User: The target is a PqqD family chaperone for lasso peptide biosynthesis, from Oscillatoriales, and the binder is a nanobody. Each chain is numbered straight through from its first residue.
Target: MITQQSVVTIAPDRLASELEGEMVVLDLKSGAYYGLNEVGTDIWKAIEEPKSVSEVIEIVVTKYDVEKEQCKQDTIALLQELEATGLIEVKDAAMA
Starting nanobody: EVQLVESGGGLVQAGGSLRLSCVASGIAGSSLDMAWYRQPPGNERDWVATIRPRIKGYADSVKGRFTVSRDNAKNTLYLQMNSLEPEDTATYYCWDEALKIWGQGTLVTVSS

Backbone model:
Amino acid sequence: MITQQSVVTIAPDRLASELEGEMVVLDLKSGAYYGLNEVGTDIWKAIEEPKSVSEVIEIVVTKYDVEKEQCKQDTIALLQELEATGLIEVKDAAMA
Amino acid sequence: EVQLVESGGGLVQAGGSLRLSCVASGIAGSSLDMAWYRQPPGNERDWVATIRPRIKGYADSVKGRFTVSRDNAKNTLYLQMNSLEPEDTATYYCWDEALKIWGQGTLVTVSS
Repeated sequence: MITQQSVVTIAPDRLASELEGEMVVLDLKSGAYYGLNEVGTDIWKAIEEPKSVSEVIEIVVTKYDVEKEQCKQDTIALLQELEATGLIEVKDAAMA
Repeated sequence: EVQLVESGGGLVQAGGSLRLSCVASGIAGSSLDMAWYRQPPGNERDWVATIRPRIKGYADSVKGRFTVSRDNAKNTLYLQMNSLEPEDTATYYCWDEALKIWGQGTLVTVSS
């Protein structure tokens, strides 16, 4: 389960390139590729270095100047999508 | 009871295009994570494409030729297939990740 204290990192063996403002991520093992929307692209760039979920939320809130509680929910949902797709790994900092 | 119904399959010449549809019936309308799979004759089902609210994914074999999309107002998932090759011949299935259900399938045959 993703919490604000969780640490997210890009999964290994992924290559990313930005085309026309959207990130395209290639899985080197399978050759599968994934497109991320604009917000997903920003989050991907932010976690090129491991970050807590709370840090990612603050980056998105600052960039889009949007209501904070809605932004938090949307960011967590996107991180859950990334985890379910296998593009990120999530580490629970509370159990580290 | 929720059912997924694919349509749009048929016979097409190599190089041609088809658009598949998958309509969710019953309680549906809010399935966010869906996918297309295909089963070539005599083979296992292979993943083709996935759509989530903010992410789309594609298998290497369909790179640049297939596009997944959806119309939430119609509860319809689409697969636009361009530059079709004989190797794309298969029964195509839609999949709802949340409900863990398959559609009945629609046959696509690509002749050379």
Every structure and every outcome discussed here is computed, judged from the modelled binding interface, and none is measured. Round 1 swaps one residue in the second binding loop, CDR2: does P53A leave predicted binding intact?

Model: No, it is predicted to impair binding badly, so the starting nanobody stays as the working design. P53 rests against E81, on a helix of the target. A53 hardly reaches that residue, probably because its side chain is smaller. The neighbouring binder residue I55 gains a backbone hydrogen bond to E81, but this doesn't rescue the prediction.

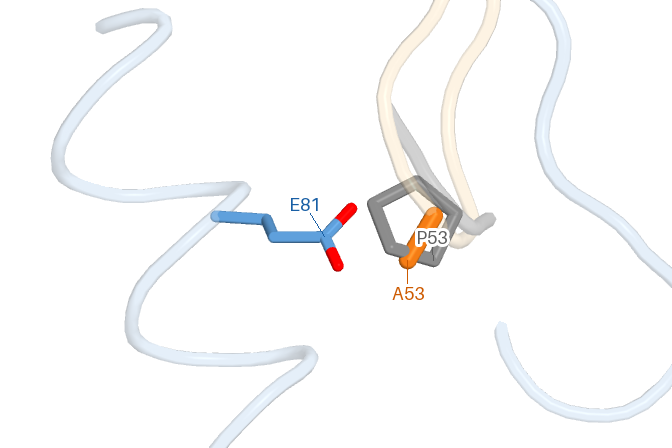
Close-up of P53A, with the old side chain in gray, the new one in orange and the target's E81 in blue. Throughout, dashed lines are the polar contacts of just the one model drawn; only those that persist from model to model count as bonds in the text.

User: Round 2 makes four swaps in CDR2: R52E, P53L, I55T and K56P. Is this variant predicted to bind the target more strongly?

Model: No, it is predicted to bind more weakly, and the working design is unchanged. In that design, R52 packs against E81 and A84 and hydrogen-bonds to T85. I55 sits among Y34, L36, E81 and L82, and the backbone of K56 pairs with that of G35 on a target strand. In the variant, E52, T55 and P56 have no lasting contact with the target, while L53 moves to L19 and Y33. The whole nanobody docks differently, so the drop can't be pinned on any one swap.

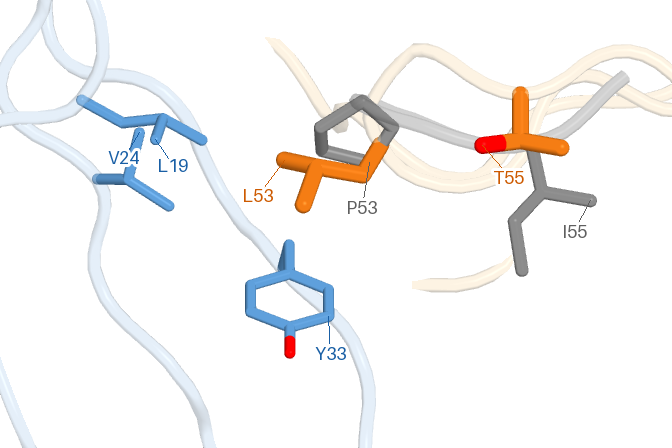
Close-up of I55T and P53L, with the old binder laid onto the new pose and the target's L19, V24 and Y33 drawn.

User: Round 3 changes two neighbours, I55K and K56V. Does the pair bring about stronger predicted binding than the working design has?

Model: No, predicted binding weakens greatly, and the pair is dropped. I55 is a greasy side chain lying against Y34, L36 and L82, as well as E81. K55 would bring a positive charge to that largely greasy patch, which is a likely part of the problem. K56V changes the residue whose backbone pairs with G35, so its share is unknown. The model no longer settles on a reliable placement, which leaves no new contacts to read.

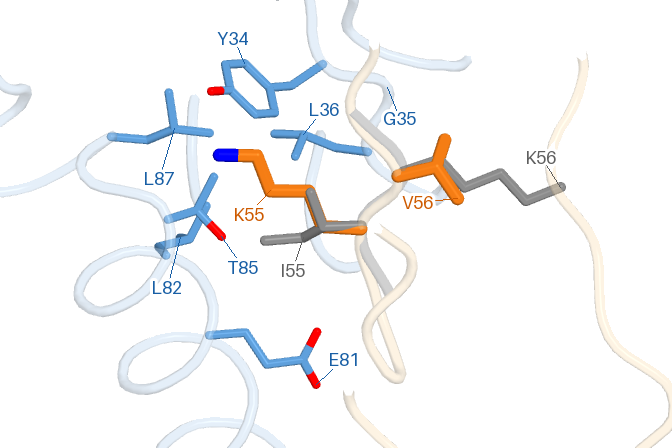
Close-up of I55K and K56V, with the variant laid onto the earlier design's pose beside target residues Y34, G35, L36, E81, L82, T85 and L87.

User: Round 4 has R54A, G57F, Y58R and A59I. If these were the only differences from the working design, would predicted binding remain the same?

Model: No, it would be expected to decrease sharply, so none of the four is kept. R54 is a busy residue: it forms salt bridges with D74 and E81, packs on N37, L78 and E81, and pairs its backbone with N37. A54 has no charge to offer those two acids, which may contribute. Y58 lies against Y33 and pairs with its backbone, G57 only grazes Y33 and Y34, and A59 has no steady contact. With the docking itself now uncertain, the four effects can't be separated.

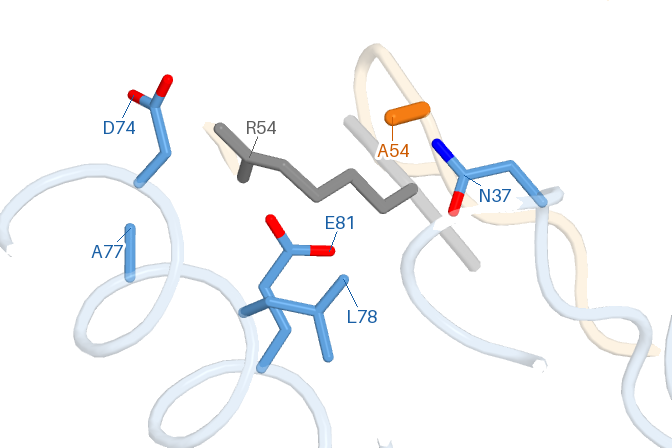
Close-up of R54A, with the variant laid onto the earlier design's pose and the target's N37, D74, A77, L78 and E81 drawn.

User: Round 5 swaps two arginines, R52Y and R54Q. Does that leave predicted binding intact?

Model: No, it is predicted to impair binding, and both arginines stay. Y52 still touches E81 but loses A84 and the hydrogen bond to T85. Q54 keeps its backbone pairing with N37 and its packing on N37 and L78, yet every contact with E81 and the salt bridge to D74 are gone. Q54 is uncharged, so a lost attraction to those acids is a reasonable inference, though R52Y may matter just as much.

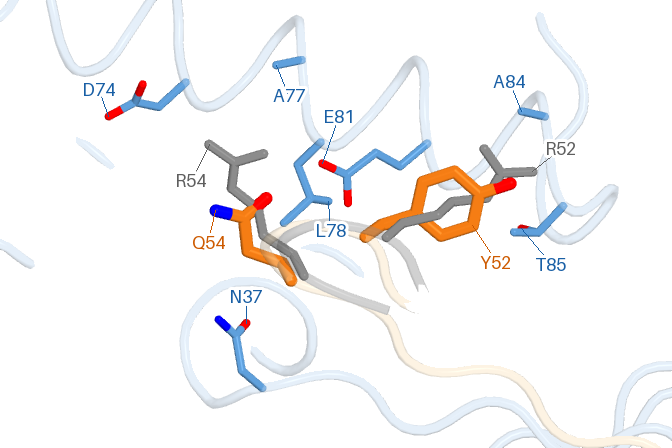
Close-up of R54Q and R52Y near target residues N37, D74, A77, L78, E81, A84 and T85.

User: Round 6 combines R52I, P53Y, G57K and Y58T. Is this variant predicted to bind more strongly?

Model: No, it is predicted to bind far more weakly, and the working design stands. I52 can't make the side-chain hydrogen bond that R52 gives T85, and T58 has no aromatic ring to lay against Y33. Either loss could contribute. P53Y and G57K change the loop at the same time, and the model finds no dependable placement, so the blame stays shared.

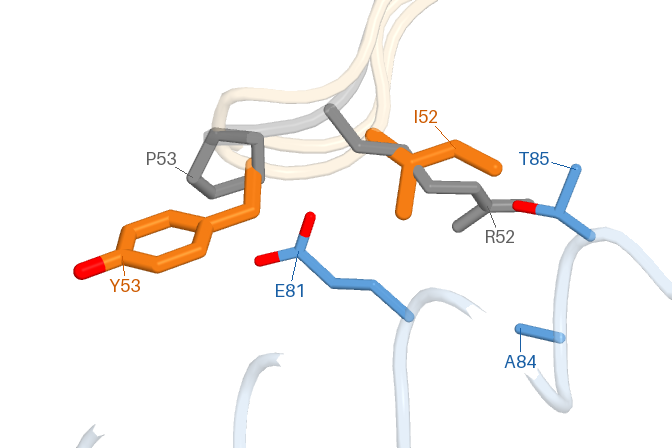
Close-up of P53Y and R52I, with the variant laid onto the earlier design's pose and the target's E81, A84 and T85 drawn.

User: Round 7 tries R52E, P53K, G57N and Y58R. Does this set bring about stronger predicted binding than the working design's?

Model: No, predicted binding weakens greatly, and the set is discarded. E52 would put a negative charge where R52 lies against the equally negative E81, so repulsion is a plausible factor. Y58R also removes the ring that packs on Y33. Once more the predicted docking is too uncertain to show what the new side chains do, or which one does the harm.

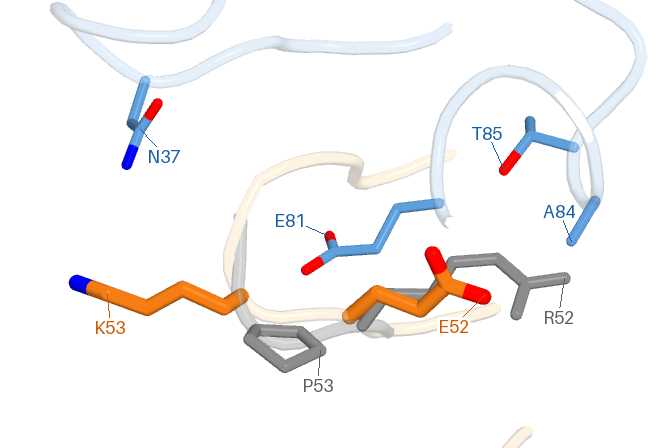
Close-up of R52E and P53K, with the variant laid onto the earlier design's pose beside target residues N37, E81, A84 and T85.

User: Round 8 is a smaller set, P53L and I55T. If these were the only differences, would predicted binding remain the same?

Model: No, it would be expected to decrease sharply, and P53 and I55 both remain. T55 is smaller and more polar than I55, so it probably suits the greasy surface of Y34, L36 and L82 less well. L53 replaces the proline that rests on E81. The model can't place the variant reliably, and the two swaps come together, so neither can be singled out.

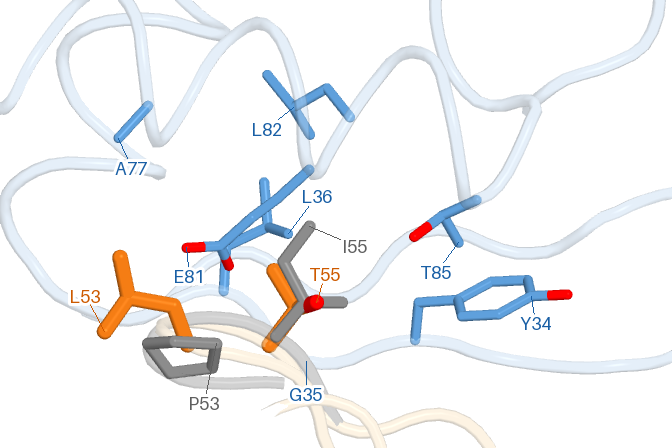
Close-up of I55T and P53L, with the variant laid onto the earlier design's pose and the target's Y34, G35, L36, A77, E81, L82 and T85 drawn.

User: Round 9 moves to the first binding loop, CDR1, with D33R alone. Does it leave predicted binding intact?

Model: No, it is predicted to impair binding, so D33 stays. Neither D33 nor R33 holds a steady contact with the target. What changes is nearby in the binder: R52 loses its hydrogen bond to T85. The swap brings in a second positive charge, which may disturb R52 indirectly, but the contacts don't prove it.

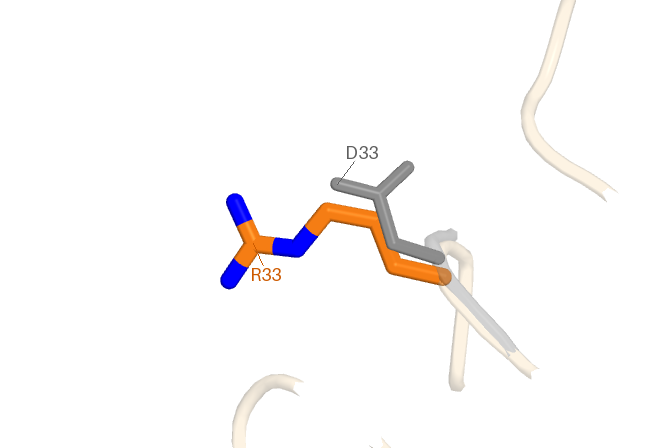
Close-up of D33R, where no target residue is close enough to be drawn.

User: Round 10 returns to CDR2 with R52E and P53L. Is this variant predicted to bind more strongly?

Model: No, it is predicted to bind far more weakly, and the working design is unchanged. R52 and P53 both lie against E81, and R52 also reaches A84 and T85. As in round 7, E52 would set one negative charge near another, a likely handicap. No trustworthy placement emerges, and L53 may share the blame.

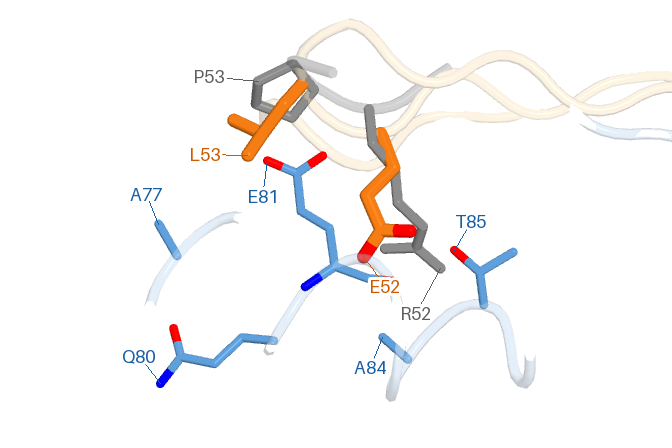
Close-up of R52E and P53L, with the variant laid onto the earlier design's pose beside target residues A77, Q80, E81, A84 and T85.

User: Round 11 pairs K56S with A59V. Does this bring about stronger predicted binding than the working design's?

Model: No, predicted binding weakens greatly, and both swaps are left out. That is surprising from the contacts alone: S56 keeps the backbone pairing with G35, and V59 even grazes Y33, which A59 doesn't steadily touch. Nothing listed at the interface explains so large a drop.

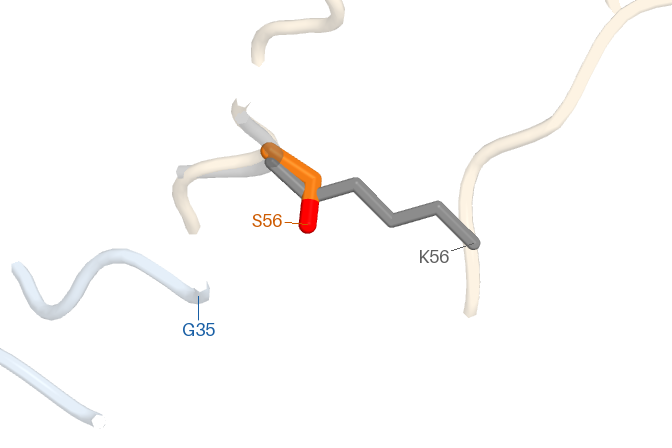
Close-up of K56S beside the target's G35.

User: Round 12 is a single swap, Y58H. If it were the only difference, would predicted binding remain the same?

Model: No, it would be expected to increase, and H58 joins the working design. Y58 packs on Y33 and pairs with its backbone. H58 keeps the pairing but loses the steady packing. The contacts therefore don't account for the gain, though because the swap stands alone, the predicted improvement does belong to it.

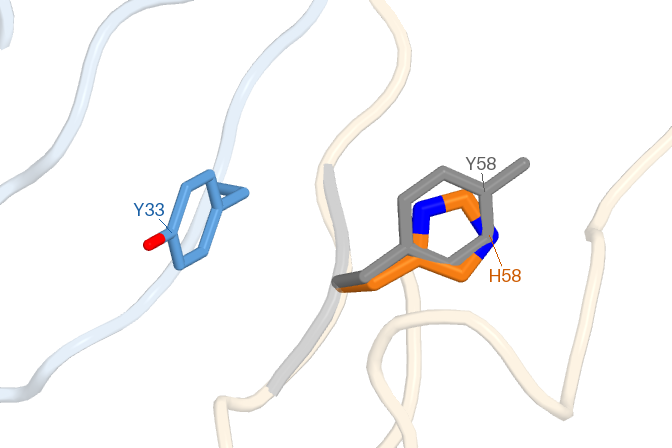
Close-up of Y58H beside the target's Y33.

User: With H58 in place, round 13 adds S30L in CDR1 and R54N in CDR2. Does the pair leave predicted binding intact?

Model: Yes, and it is predicted to improve it, so L30 and N54 are carried forward. Position 30 has no steady contact before or after. At 54, the salt bridges to D74 and E81 disappear, but N54 gains hydrogen bonds from its side chain to N37 and E81. It also keeps the packing on N37, L78 and E81 and both backbone bonds. A short polar side chain probably suits this spot well, and the salt bridges evidently aren't essential in the model. S30L could still contribute, since the two weren't separated.

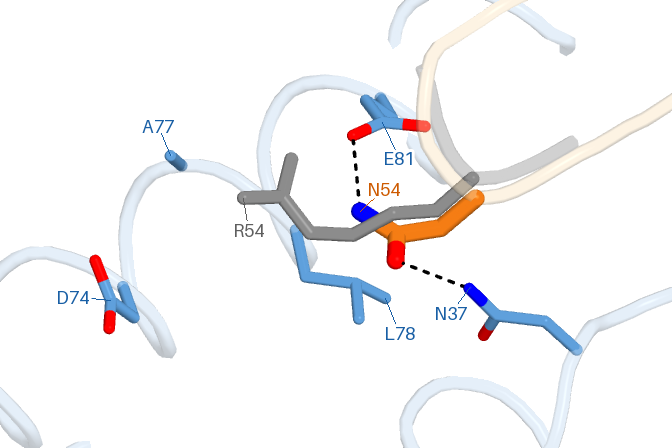
Close-up of R54N near target residues N37, D74, A77, L78 and E81.

User: Round 14 makes four swaps on that new design: R52Y, I55L, K56A and A59P. Is the variant predicted to bind more strongly?

Model: No, it is predicted to bind more weakly, and the working design keeps its residues. Y52 packs on E81 and T85 but loses A84 and the hydrogen bond to T85. L55 keeps most of its greasy contacts but not L82, and P53 comes away from E81. A56 still pairs with G35, and P59 only brushes the strand at G31, A32 and Y33. Several small losses around the helix may add up, with no single culprit.

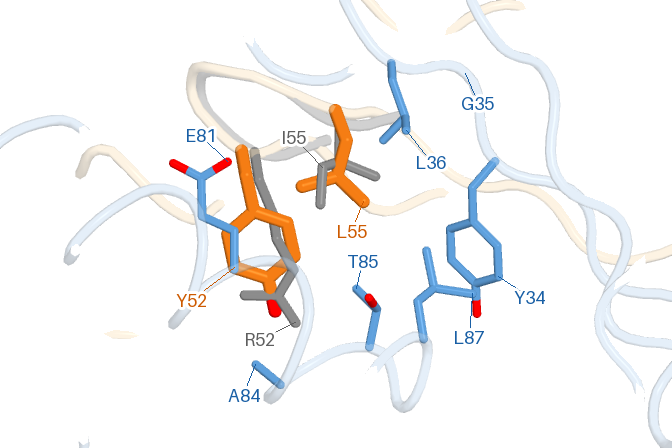
Close-up of I55L and R52Y near target residues Y34, G35, L36, E81, A84, T85 and L87.

User: Round 15 swaps R52K, N54M, I55F and A59L. Does this set bring about stronger predicted binding than the working design's?

Model: No, predicted binding weakens greatly, and nothing is carried over. M54 can't make the side-chain hydrogen bonds that N54 gives N37 and E81, a likely loss. K52 keeps the positive charge of R52, so charge alone doesn't secure this loop. F55 and L59 add bulk, but the model gives no reliable placement in which to judge them.

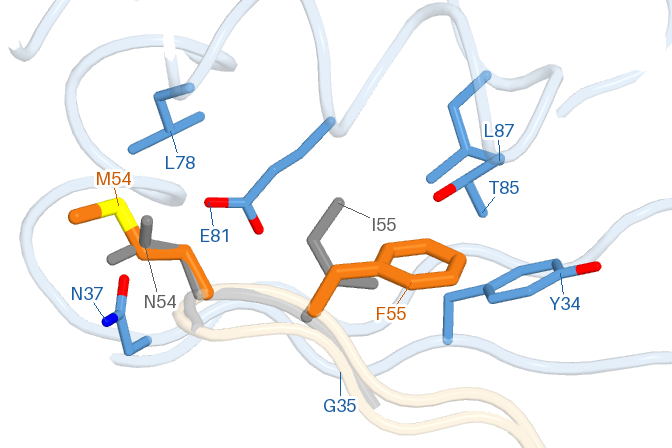
Close-up of N54M and I55F, with the variant laid onto the earlier design's pose beside target residues Y34, G35, N37, L78, E81, T85 and L87.

User: Round 16 has R52Y, P53V, N54H and I55V. If these were the only differences, would predicted binding remain the same?

Model: No, it would be expected to decrease, and the working design stands. H54 keeps a side-chain hydrogen bond to E81 but loses the one to N37. V55 still packs on Y34 and L36 but no longer on E81, L82 or T85, plausibly because it is smaller than I55. Y52 packs on E81, A84 and T85 without R52's hydrogen bond. V53 and V55 each gain a backbone hydrogen bond to E81, which doesn't make up the difference. The swaps share the result.

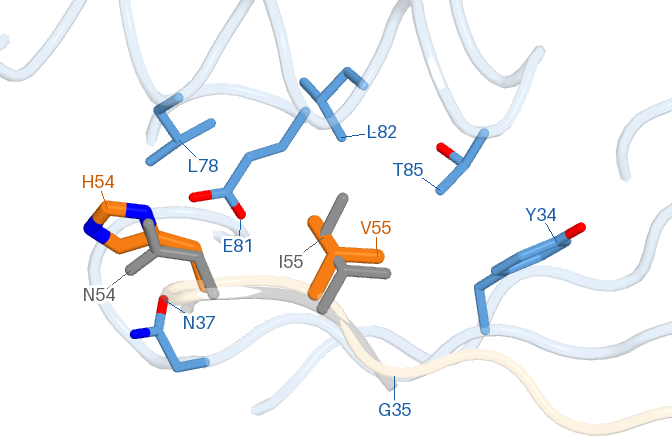
Close-up of N54H and I55V near target residues Y34, G35, N37, L78, E81, L82 and T85.

User: Round 17 tries R52S, N54Y, I55L and G57L. Does it leave predicted binding intact?

Model: No, it is predicted to impair binding badly, and all four are rejected. S52 is much shorter than R52 and uncharged, so it probably can't cover the same ground at E81, A84 and T85. Y54 puts a large ring where compact N54 bonds to N37 and E81. The predicted docking is again unsettled, so these remain possible causes only.

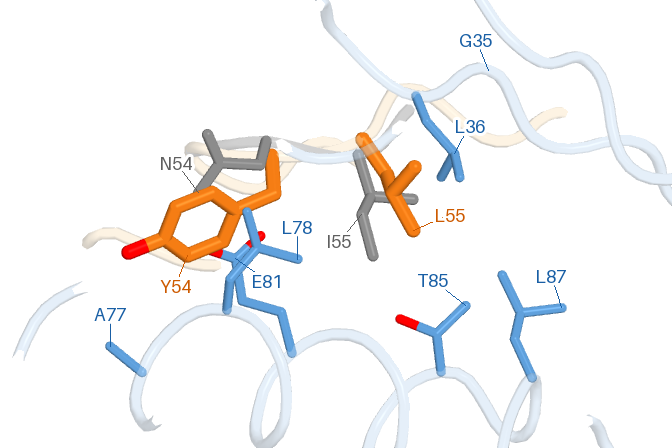
Close-up of N54Y and I55L, with the variant laid onto the earlier design's pose beside target residues G35, L36, A77, L78, E81, T85 and L87.

User: Round 18 spreads across three loops: D33T in CDR1, G57S and H58W in CDR2, and A98G in CDR3. Is this variant predicted to bind more strongly?

Model: Yes, it is predicted to bind more strongly, and all four swaps enter the working design. W58 packs on V24, Y33, Y34 and G35, where H58 reached only Y33, and it keeps the backbone pairing with Y33. Its large aromatic surface probably helps. S57 now packs on Y34, which G57 merely grazed. There are costs: R52 loses its hydrogen bond to T85 and its packing on E81, though it now packs on T85. T33 and G98 have no steady contact, and the four contributions aren't separated.

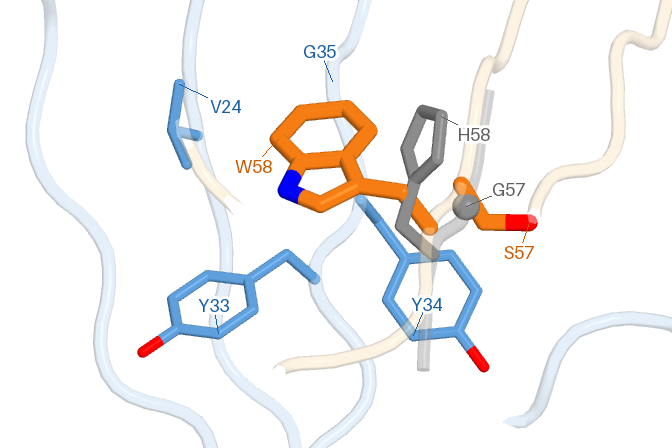
Close-up of H58W and G57S near the target's V24, Y33, Y34 and G35.

User: Which design is best overall, and how does it compare with the start?

Model: The round 18 design is the best, and it is predicted to bind far better than the starting nanobody. It carries S30L, D33T, R54N, G57S, Y58W and A98G.
Best design: EVQLVESGGGLVQAGGSLRLSCVASGIAGLSLTMAWYRQPPGNERDWVATIRPNIKSWADSVKGRFTVSRDNAKNTLYLQMNSLEPEDTATYYCWDEGLKIWGQGTLVTVSS

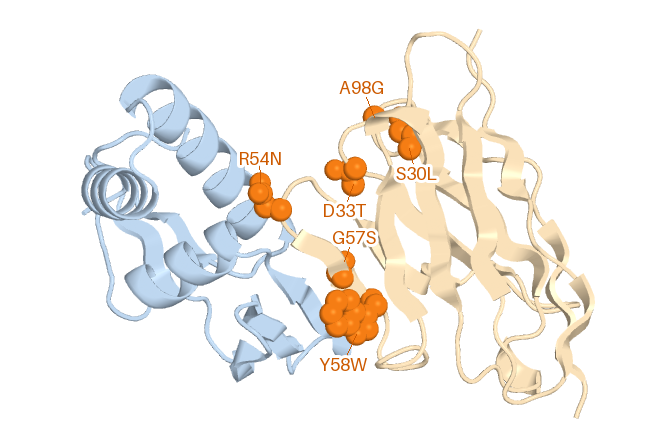
The whole final complex, with the target in pale blue, the binder in pale orange and the side chains that differ from the start as orange spheres.

User: So what does this target want from a binder?

Model: The predictions favor a CDR2 that runs along the target strand from Y33 to N37 and also reaches the helix around E81. Binder residues 54, 56 and 58 pair their backbones with N37, G35 and Y33. That pairing isn't sufficient, since some weaker variants keep it.

At 58, the predictions favor an aromatic side chain. H improves on Y by itself, and W arrives in a winning set with much wider packing, while sets with R or T do worse. At 54, compact, polar N is favored for its bonds to N37 and E81, although it came with S30L. Sets with A, Q, M, H or Y there all lose.

Position 55 favors I, greasy and mid-sized, against Y34, L36 and L82. Sets with K, T, F, L or V fall short, though none tests the position alone. P53 is worth keeping: A alone is far worse, and sets with L, Y, K or V also lose. R52 is the safest choice so far, as E, Y, I, K and S all sit in losing sets, and an acid facing E81 looks especially unpromising.

Small S at 57 belongs to a winning set, whereas F, K, N and L belong to losing ones. K56 and A59 are best left alone on present evidence, since every set that changes them does worse. Away from the contacts, D33R is harmful by itself, while T33 is tolerated within a winning set. The main things to avoid are charge in the greasy patch around 55, loss of the ring at 58, and changing several CDR2 contacts at once.